Student: The target is a pentapeptide repeats family protein from Carnobacteriaceae: MKPIKKELPRIPKQLILADFDEIEDEAFYENCLFENCTLSNRQLDKVCFKHSRFINVTFENMTFHQLELLDVEFHKCNISNTEMIGVILHRSLLKGSKFVGCNFSEGMVLDTSFEDCFGNYSFFSYTTFKRVVFEATSLIESDFFEVKWQKLQFDQCNLDGANFMNTDLRGLDFSTSTFEKIALSFDLLKGCTINPQQSLVLVAALGVNIS

The starting nanobody is: QVQLQESGGGLVMTGGSLRLSCAVSGRTDIINIYAWFRQAPGKEREFVSGMNLRSRSTYSADSVKDRFTISRDKTKNTVYLQMNSLKPEDTAVYYCAASALSSDDDISNEDYYFYWGQGTQVTVSS

Predicted starting complex, target first:
Amino acid sequence: MKPIKKELPRIPKQLILADFDEIEDEAFYENCLFENCTLSNRQLDKVCFKHSRFINVTFENMTFHQLELLDVEFHKCNISNTEMIGVILHRSLLKGSKFVGCNFSEGMVLDTSFEDCFGNYSFFSYTTFKRVVFEATSLIESDFFEVKWQKLQFDQCNLDGANFMNTDLRGLDFSTSTFEKIALSFDLLKGCTINPQQSLVLVAALGVNIS
Amino acid sequence: QVQLQESGGGLVMTGGSLRLSCAVSGRTDIINIYAWFRQAPGKEREFVSGMNLRSRSTYSADSVKDRFTISRDKTKNTVYLQMNSLKPEDTAVYYCAASALSSDDDISNEDYYFYWGQGTQVTVSS
């Protein structure tokens, strides 16, 4: 599978060690390193993290409204079950991280990679993707309902039970990924790339008996 | 979802002025940047002027600097482009655009705008 050419996170060489002790609505963090810390039990509006790195950070019982993540990296983080409807992920990387049950619905994800992640049951409904790569990432039962996209790649992902209903699949390539079940709109399938095993899955979904 | 509709275009003589309006509706609370772009016949669309609501900064292309001013009326949810000292090279279709992004560094990059109006024609005659 050919790599997508995209912008990468712009993170400075020197970062300021920070924590979440004084975080409030509309907080703006720039050039920060958050390491081995937890943000819990908050609802925060219009927080922005810019040019920053998160290492072994946990979000616990968090809701973000209008979160913006610009030029950030998450390494070995756990943001599972975080509510972030309408999130902006711009020139960002999540690596070796968990976003199980995380809600990215109605988001905008630009120039972003998810690498070696666990994102089962995550929600990306009504999200816009532009130049986005999911690589070696588990997305079991994830929701990609009615997604708008331009250059979206799933490479070596587990998409079993994922939902792509009402999402245009022209040019999307599932062939290096796996699924035993997938929801999709057959009238939007033209131009999608699949492997031979996946063709059997789709034909069986039409009610065809395979012997 | 955000909807944008431009108005105020038309024919104007060189040296004249026009004010374009962009009516904004829908989920306007998610927008941090408004901008105007323009496209002359046979040319690529180009950035004209933009404003970042979060940083409160405004930016303009060098070709229109000091002649065009972007502004906003929050009460009316309307974005304006005041165009003064118009030149024939300003002739174009003008587009209003909006973005949820907040980065000033990317304000001139049309690739990061996902909400666009249909455009309004401005014609500057000699």

How does it sit?

Tutor: All structures and outcomes here are computed predictions, untested by experiment. Numbering runs sequentially along each chain, without an antibody scheme. The binder mainly uses CDR3 to cover the target's Ile88, His90, Met108 and Leu110. Around that patch, binder Ser102 hydrogen-bonds to target Glu68, binder Asp106 pairs with Arg10 and Arg91, and binder Asp111 with Lys130 and Arg131.

Student: What do L101V and F114E do together?

Tutor: They are predicted to improve binding, and this design becomes the parent. Binder Val101 keeps leucine's contact with target Ile88 but loses Leu110. Of the target residues Phe114 covered, Met108, Leu110, Thr128 and Lys130, glutamate retains only Met108. Reduced packing hardly explains a gain, though binder Tyr112 adds a hydrogen bond to target Arg91. Neither mutation can be credited alone.

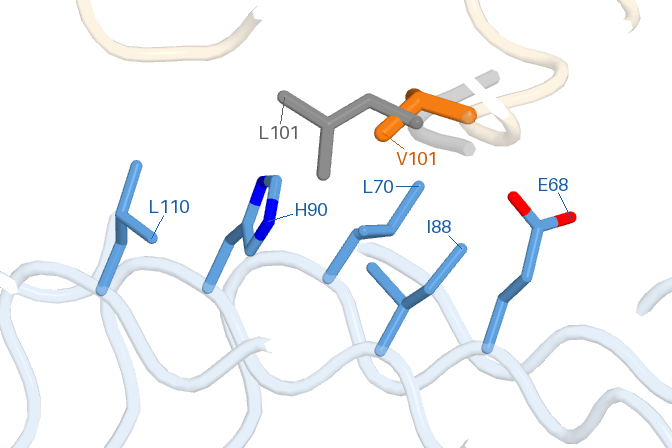
L101V near target Ile88 and Leu110, with the old side chain gray, the new one orange and target residues blue. Dashes in these pictures mark polar contacts in a single prediction; a bond that most other predictions lack is treated as absent in the text.

Student: And Y112W with Y113F?

Tutor: That pair is a far poorer predicted binder. Binder Tyr112 lay against target His90 and Leu110 and hydrogen-bonded to target Arg91 and Asp111, while Tyr113 only grazed Lys130. Tryptophan may be too bulky, but the mutant has no reliable placement to inspect.

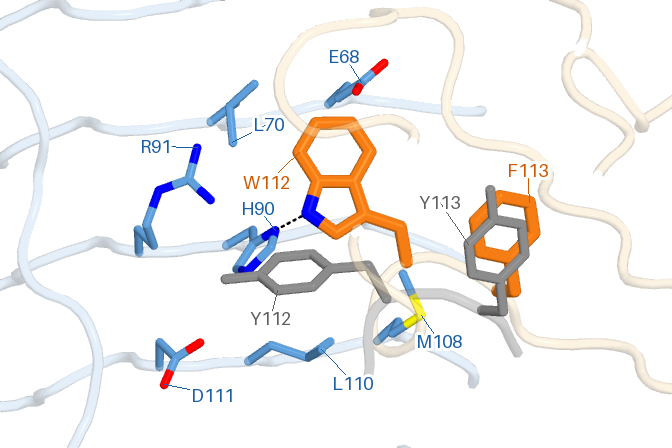
Y112W and Y113F, with target His90, Arg91 and Leu110.

Student: What about D106A with Y112F?

Tutor: They are predicted to destabilize the complex severely, leaving its arrangement uncertain. Alanine cannot make the binder's salt bridges to target Arg10 and Arg91, and phenylalanine lacks tyrosine's hydrogen-bonding hydroxyl. Either loss could contribute.

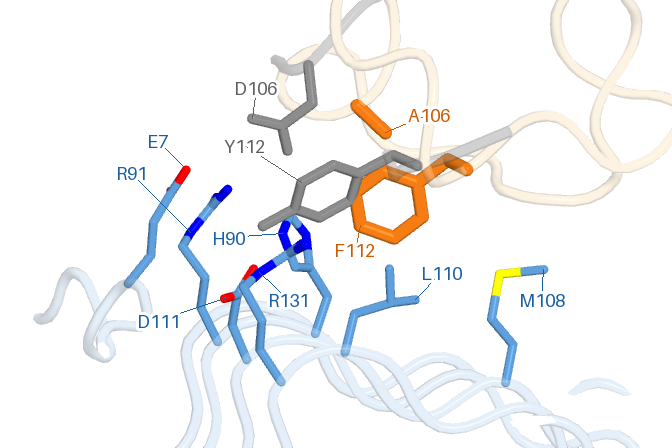
D106A and Y112F, with target His90, Arg91 and Leu110.

Student: How does S102N fare?

Tutor: It underperforms badly in silico. Binder Ser102 holds target Glu68 through both backbone and side chain. No dependable pose emerges with asparagine, whose longer side chain perhaps cannot fit that close arrangement.

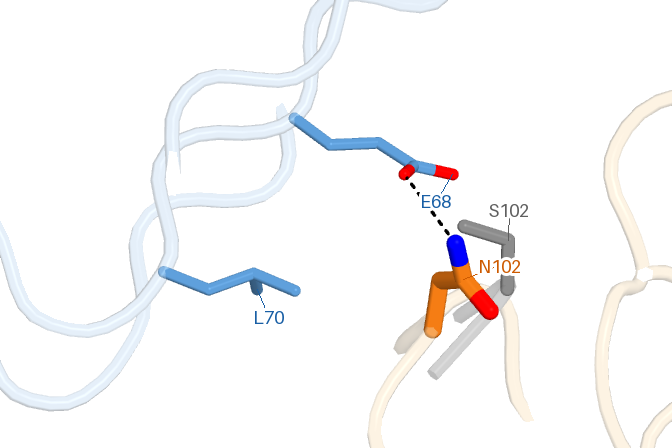
S102N beside target Glu68 and Leu70.

Student: Suppose we combine Y112R and E114F.

Tutor: Predicted binding is greatly impaired, and the binder's position becomes unclear. Phenylalanine restores the starting residue where Glu114 touched target Met108. Arginine replaces the tyrosine bonded to target Arg91, so repulsion is plausible, although this trial cannot separate the mutations.

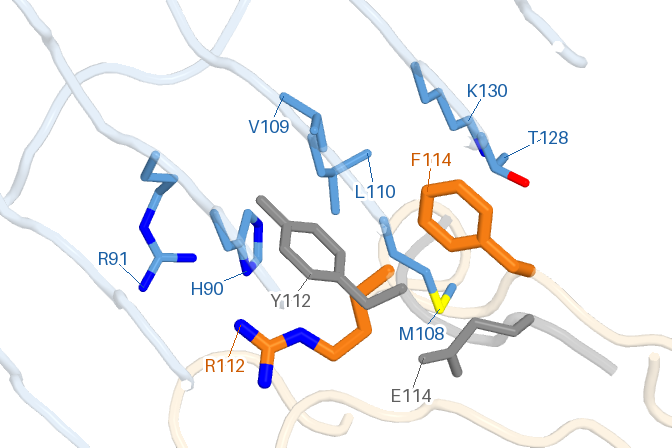
Y112R and E114F, with target His90, Arg91 and Met108.

Student: What if S102N comes with S103Y?

Tutor: The result is a much poorer predicted binder, with no trustworthy pose. Besides the serine bonded to target Glu68, this replaces binder Ser103, which hydrogen-bonded to Lys50. S102N alone already does comparable damage, so we learn only that tyrosine does not rescue it.

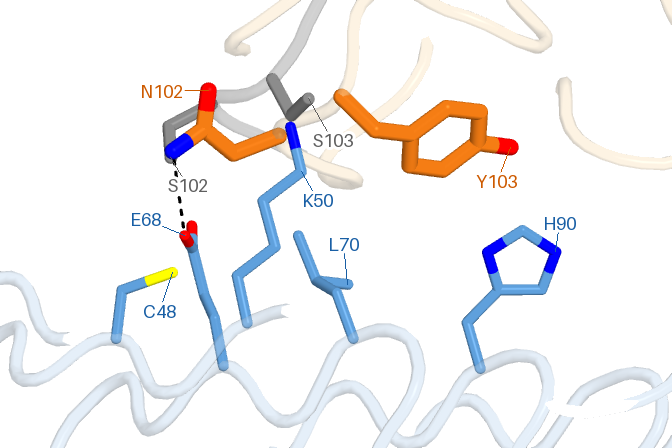
S102N and S103Y, with target Lys50 and Glu68.

Student: What does D105L do?

Tutor: It is predicted to impair binding sharply. Binder Asp105 formed a salt bridge with target Lys50 while lying near the like-charged Asp71. The leucine complex is too uncertain to read, but the salt bridge probably outweighs that repulsion.

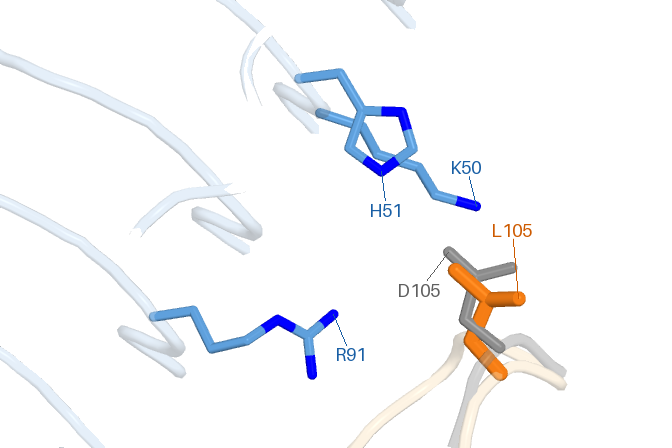
D105L near target Lys50 and His51.

Student: And A100R?

Tutor: It outperforms the parent in silico and is carried forward. Binder Ala100 only brushed target Glu68 and Ile88. Arginine rests against Ile88 and hydrogen-bonds to the backbone of Glu106, so its length and polar tip both seem useful. In CDR2, binder Arg54 regains a starting bond to the backbone of target Lys46, while binder Asp106 loses its bridge to Arg10.

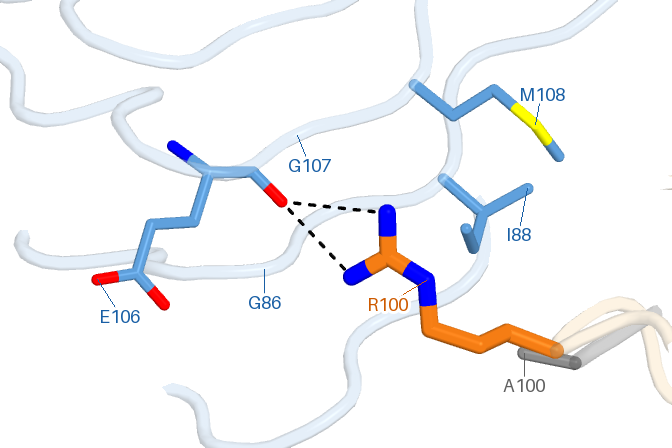
A100R, with target Gly86, Ile88 and Glu106.

Student: What happens with the opposite charge, R100E?

Tutor: That is predicted to destabilize the complex. Like alanine, glutamate makes only glancing contact with target Glu68 and Ile88. It cannot donate arginine's hydrogen bond to the Glu106 backbone, and nearby acids may repel it. Binder Arg54 also loses its bond, so Arg100 stays.

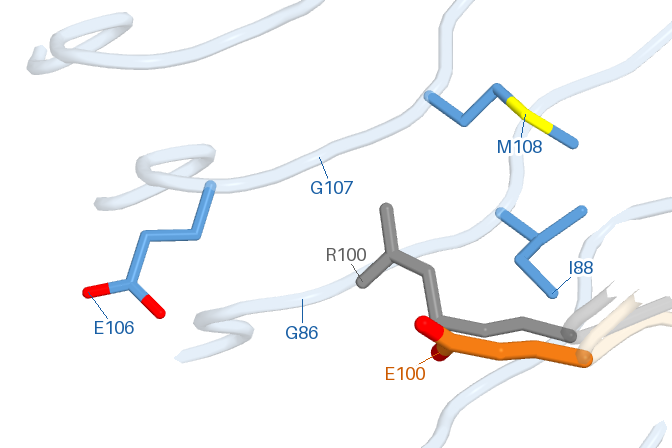
R100E, with target Gly86, Ile88 and Glu106.

Student: How about Y112L?

Tutor: It gives a better predicted binder and becomes the parent. Leucine keeps the contact with target His90 but gives up Leu110 and both of tyrosine's hydrogen bonds. Elsewhere, binder Val101 settles against target Ile88 as Arg100 leaves it, Ser103's backbone bonds to Glu68, and Asp105 bonds to His51. A smaller side chain may let the loop seat better. Tyrosine's hydroxyl appears dispensable, at least in this parent.

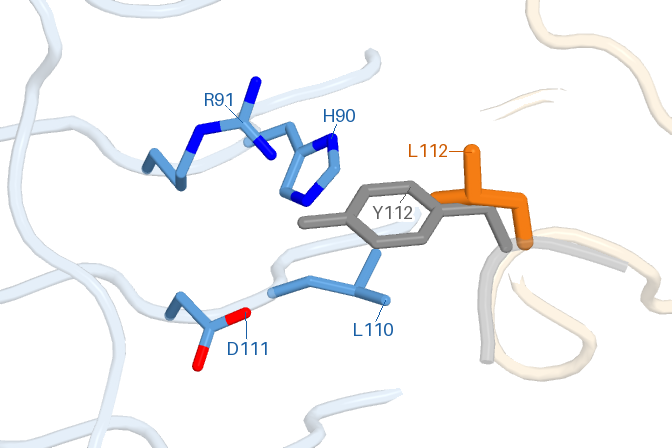
Y112L, with target His90, Arg91 and Leu110.

Student: What about D111Y in the binder?

Tutor: It underperforms in silico. Tyrosine keeps the backbone hydrogen bond to target Lys130 and lies against both Lys130 and Arg131, but aspartate's salt bridges to them vanish. Packing apparently cannot replace charge here.

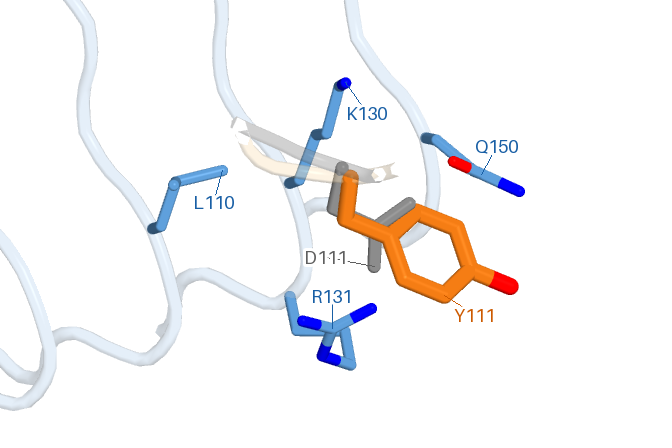
Binder D111Y beside target Lys130 and Arg131.

Student: And L112R?

Tutor: It is predicted to destabilize the complex greatly. Arginine still touches target His90 and adds a hydrogen bond to it, but brings positive charge close to Arg91. The binder also loses Arg100's bond to the target's Gly86 backbone, Asp105's contact with Leu70 and Asp106's with His90. Repulsion may be shifting the loop, which would also fit the earlier pair containing Y112R.

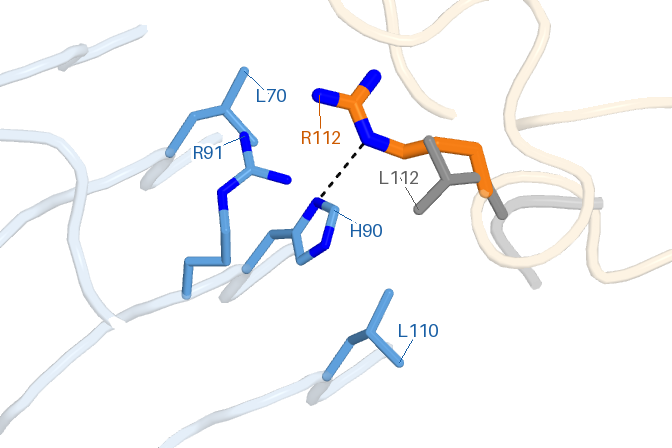
L112R, with target His90 and Arg91.

Student: What does D29E do, over in CDR1?

Tutor: Predicted binding is essentially unchanged, so the parent stays. Binder Asp29 skims target Gln66, and glutamate skims Lys46 as well. Such faint contacts seem to matter little.

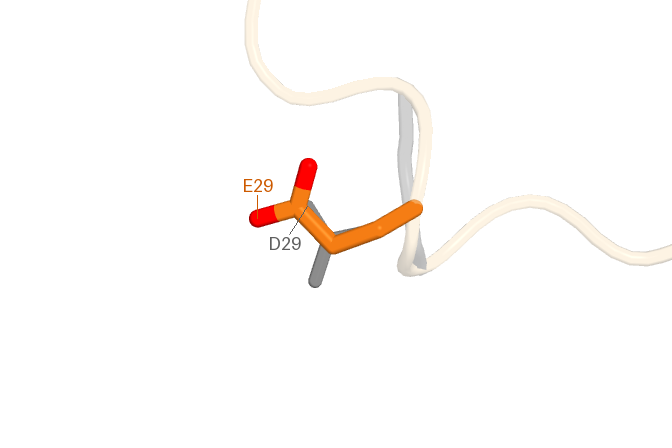
D29E, with no target residue close enough to be drawn.

Student: How does D105G compare?

Tutor: It is a poorer predicted binder. Glycine makes no lasting target contact, giving up the salt bridge to Lys50, the hydrogen bond to His51 and the packing against Leu70. Binder Ser103 also loses its backbone bond to target Glu68. As with leucine, removing the acid seems to cost more than escaping target Asp71 gains.

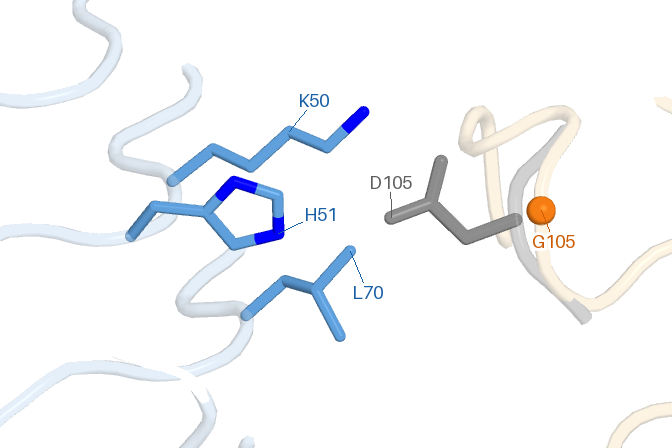
D105G, with target Lys50, His51 and Leu70.

Student: And D106L?

Tutor: It underperforms heavily in silico. Binder Asp106 lay against target His90 and paired with Arg91, whereas leucine contacts Leu70 instead. Binder Ile30 picks up target Gln66, but Ser103 loses Glu68, and Asp105 loses His51 and Leu70. The acid probably anchors this stretch of loop, consistent with the earlier pair containing D106A.

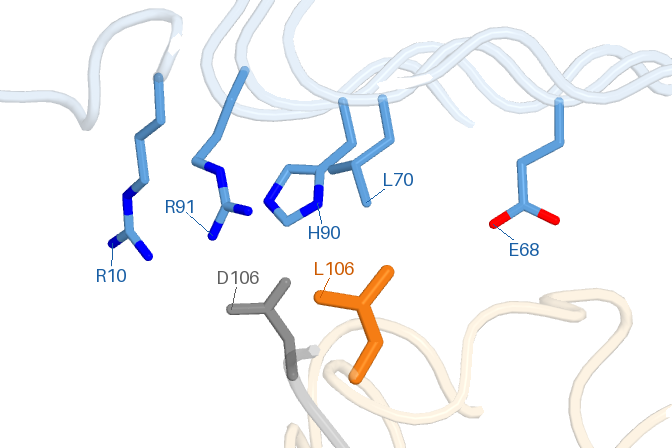
D106L, with target Leu70, His90 and Arg91.

Student: Which design comes out best overall?

Tutor: The one carrying A100R, L101V, Y112L and F114E, a far better predicted binder than the start, with a confidently modelled interface. Its sequence is: QVQLQESGGGLVMTGGSLRLSCAVSGRTDIINIYAWFRQAPGKEREFVSGMNLRSRSTYSADSVKDRFTISRDKTKNTVYLQMNSLKPEDTAVYYCAASRVSSDDDISNEDLYEYWGQGTQVTVSS

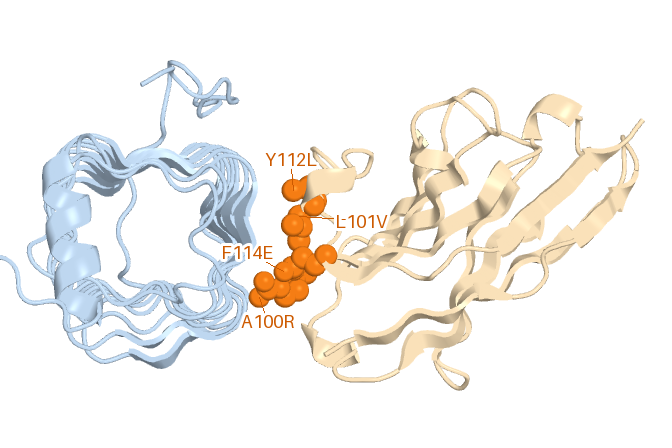
The final complex, with the target pale blue, the binder pale orange and side chains that differ from the start as orange spheres.

Student: So what does this target want from a binder?

Tutor: The predictions favor a CDR3 with polar anchors around modest hydrophobic contacts. They favor acids at binder positions 105, 106 and 111, facing target Lys50, Arg91 and the Lys130 and Arg131 pair, respectively. Position 102 suits a small serine bonded to target Glu68, and position 100 an arginine reaching the backbone of Gly86 and Glu106. Leucine at 112 suits target His90. Binder Val101 against Ile88 and Glu114 against Met108 are supported only as a pair. The predictions argue against neutralizing the three acidic anchors, enlarging Ser102 to asparagine, placing an acid at 100, or putting positive charge at 112 beside target Arg91.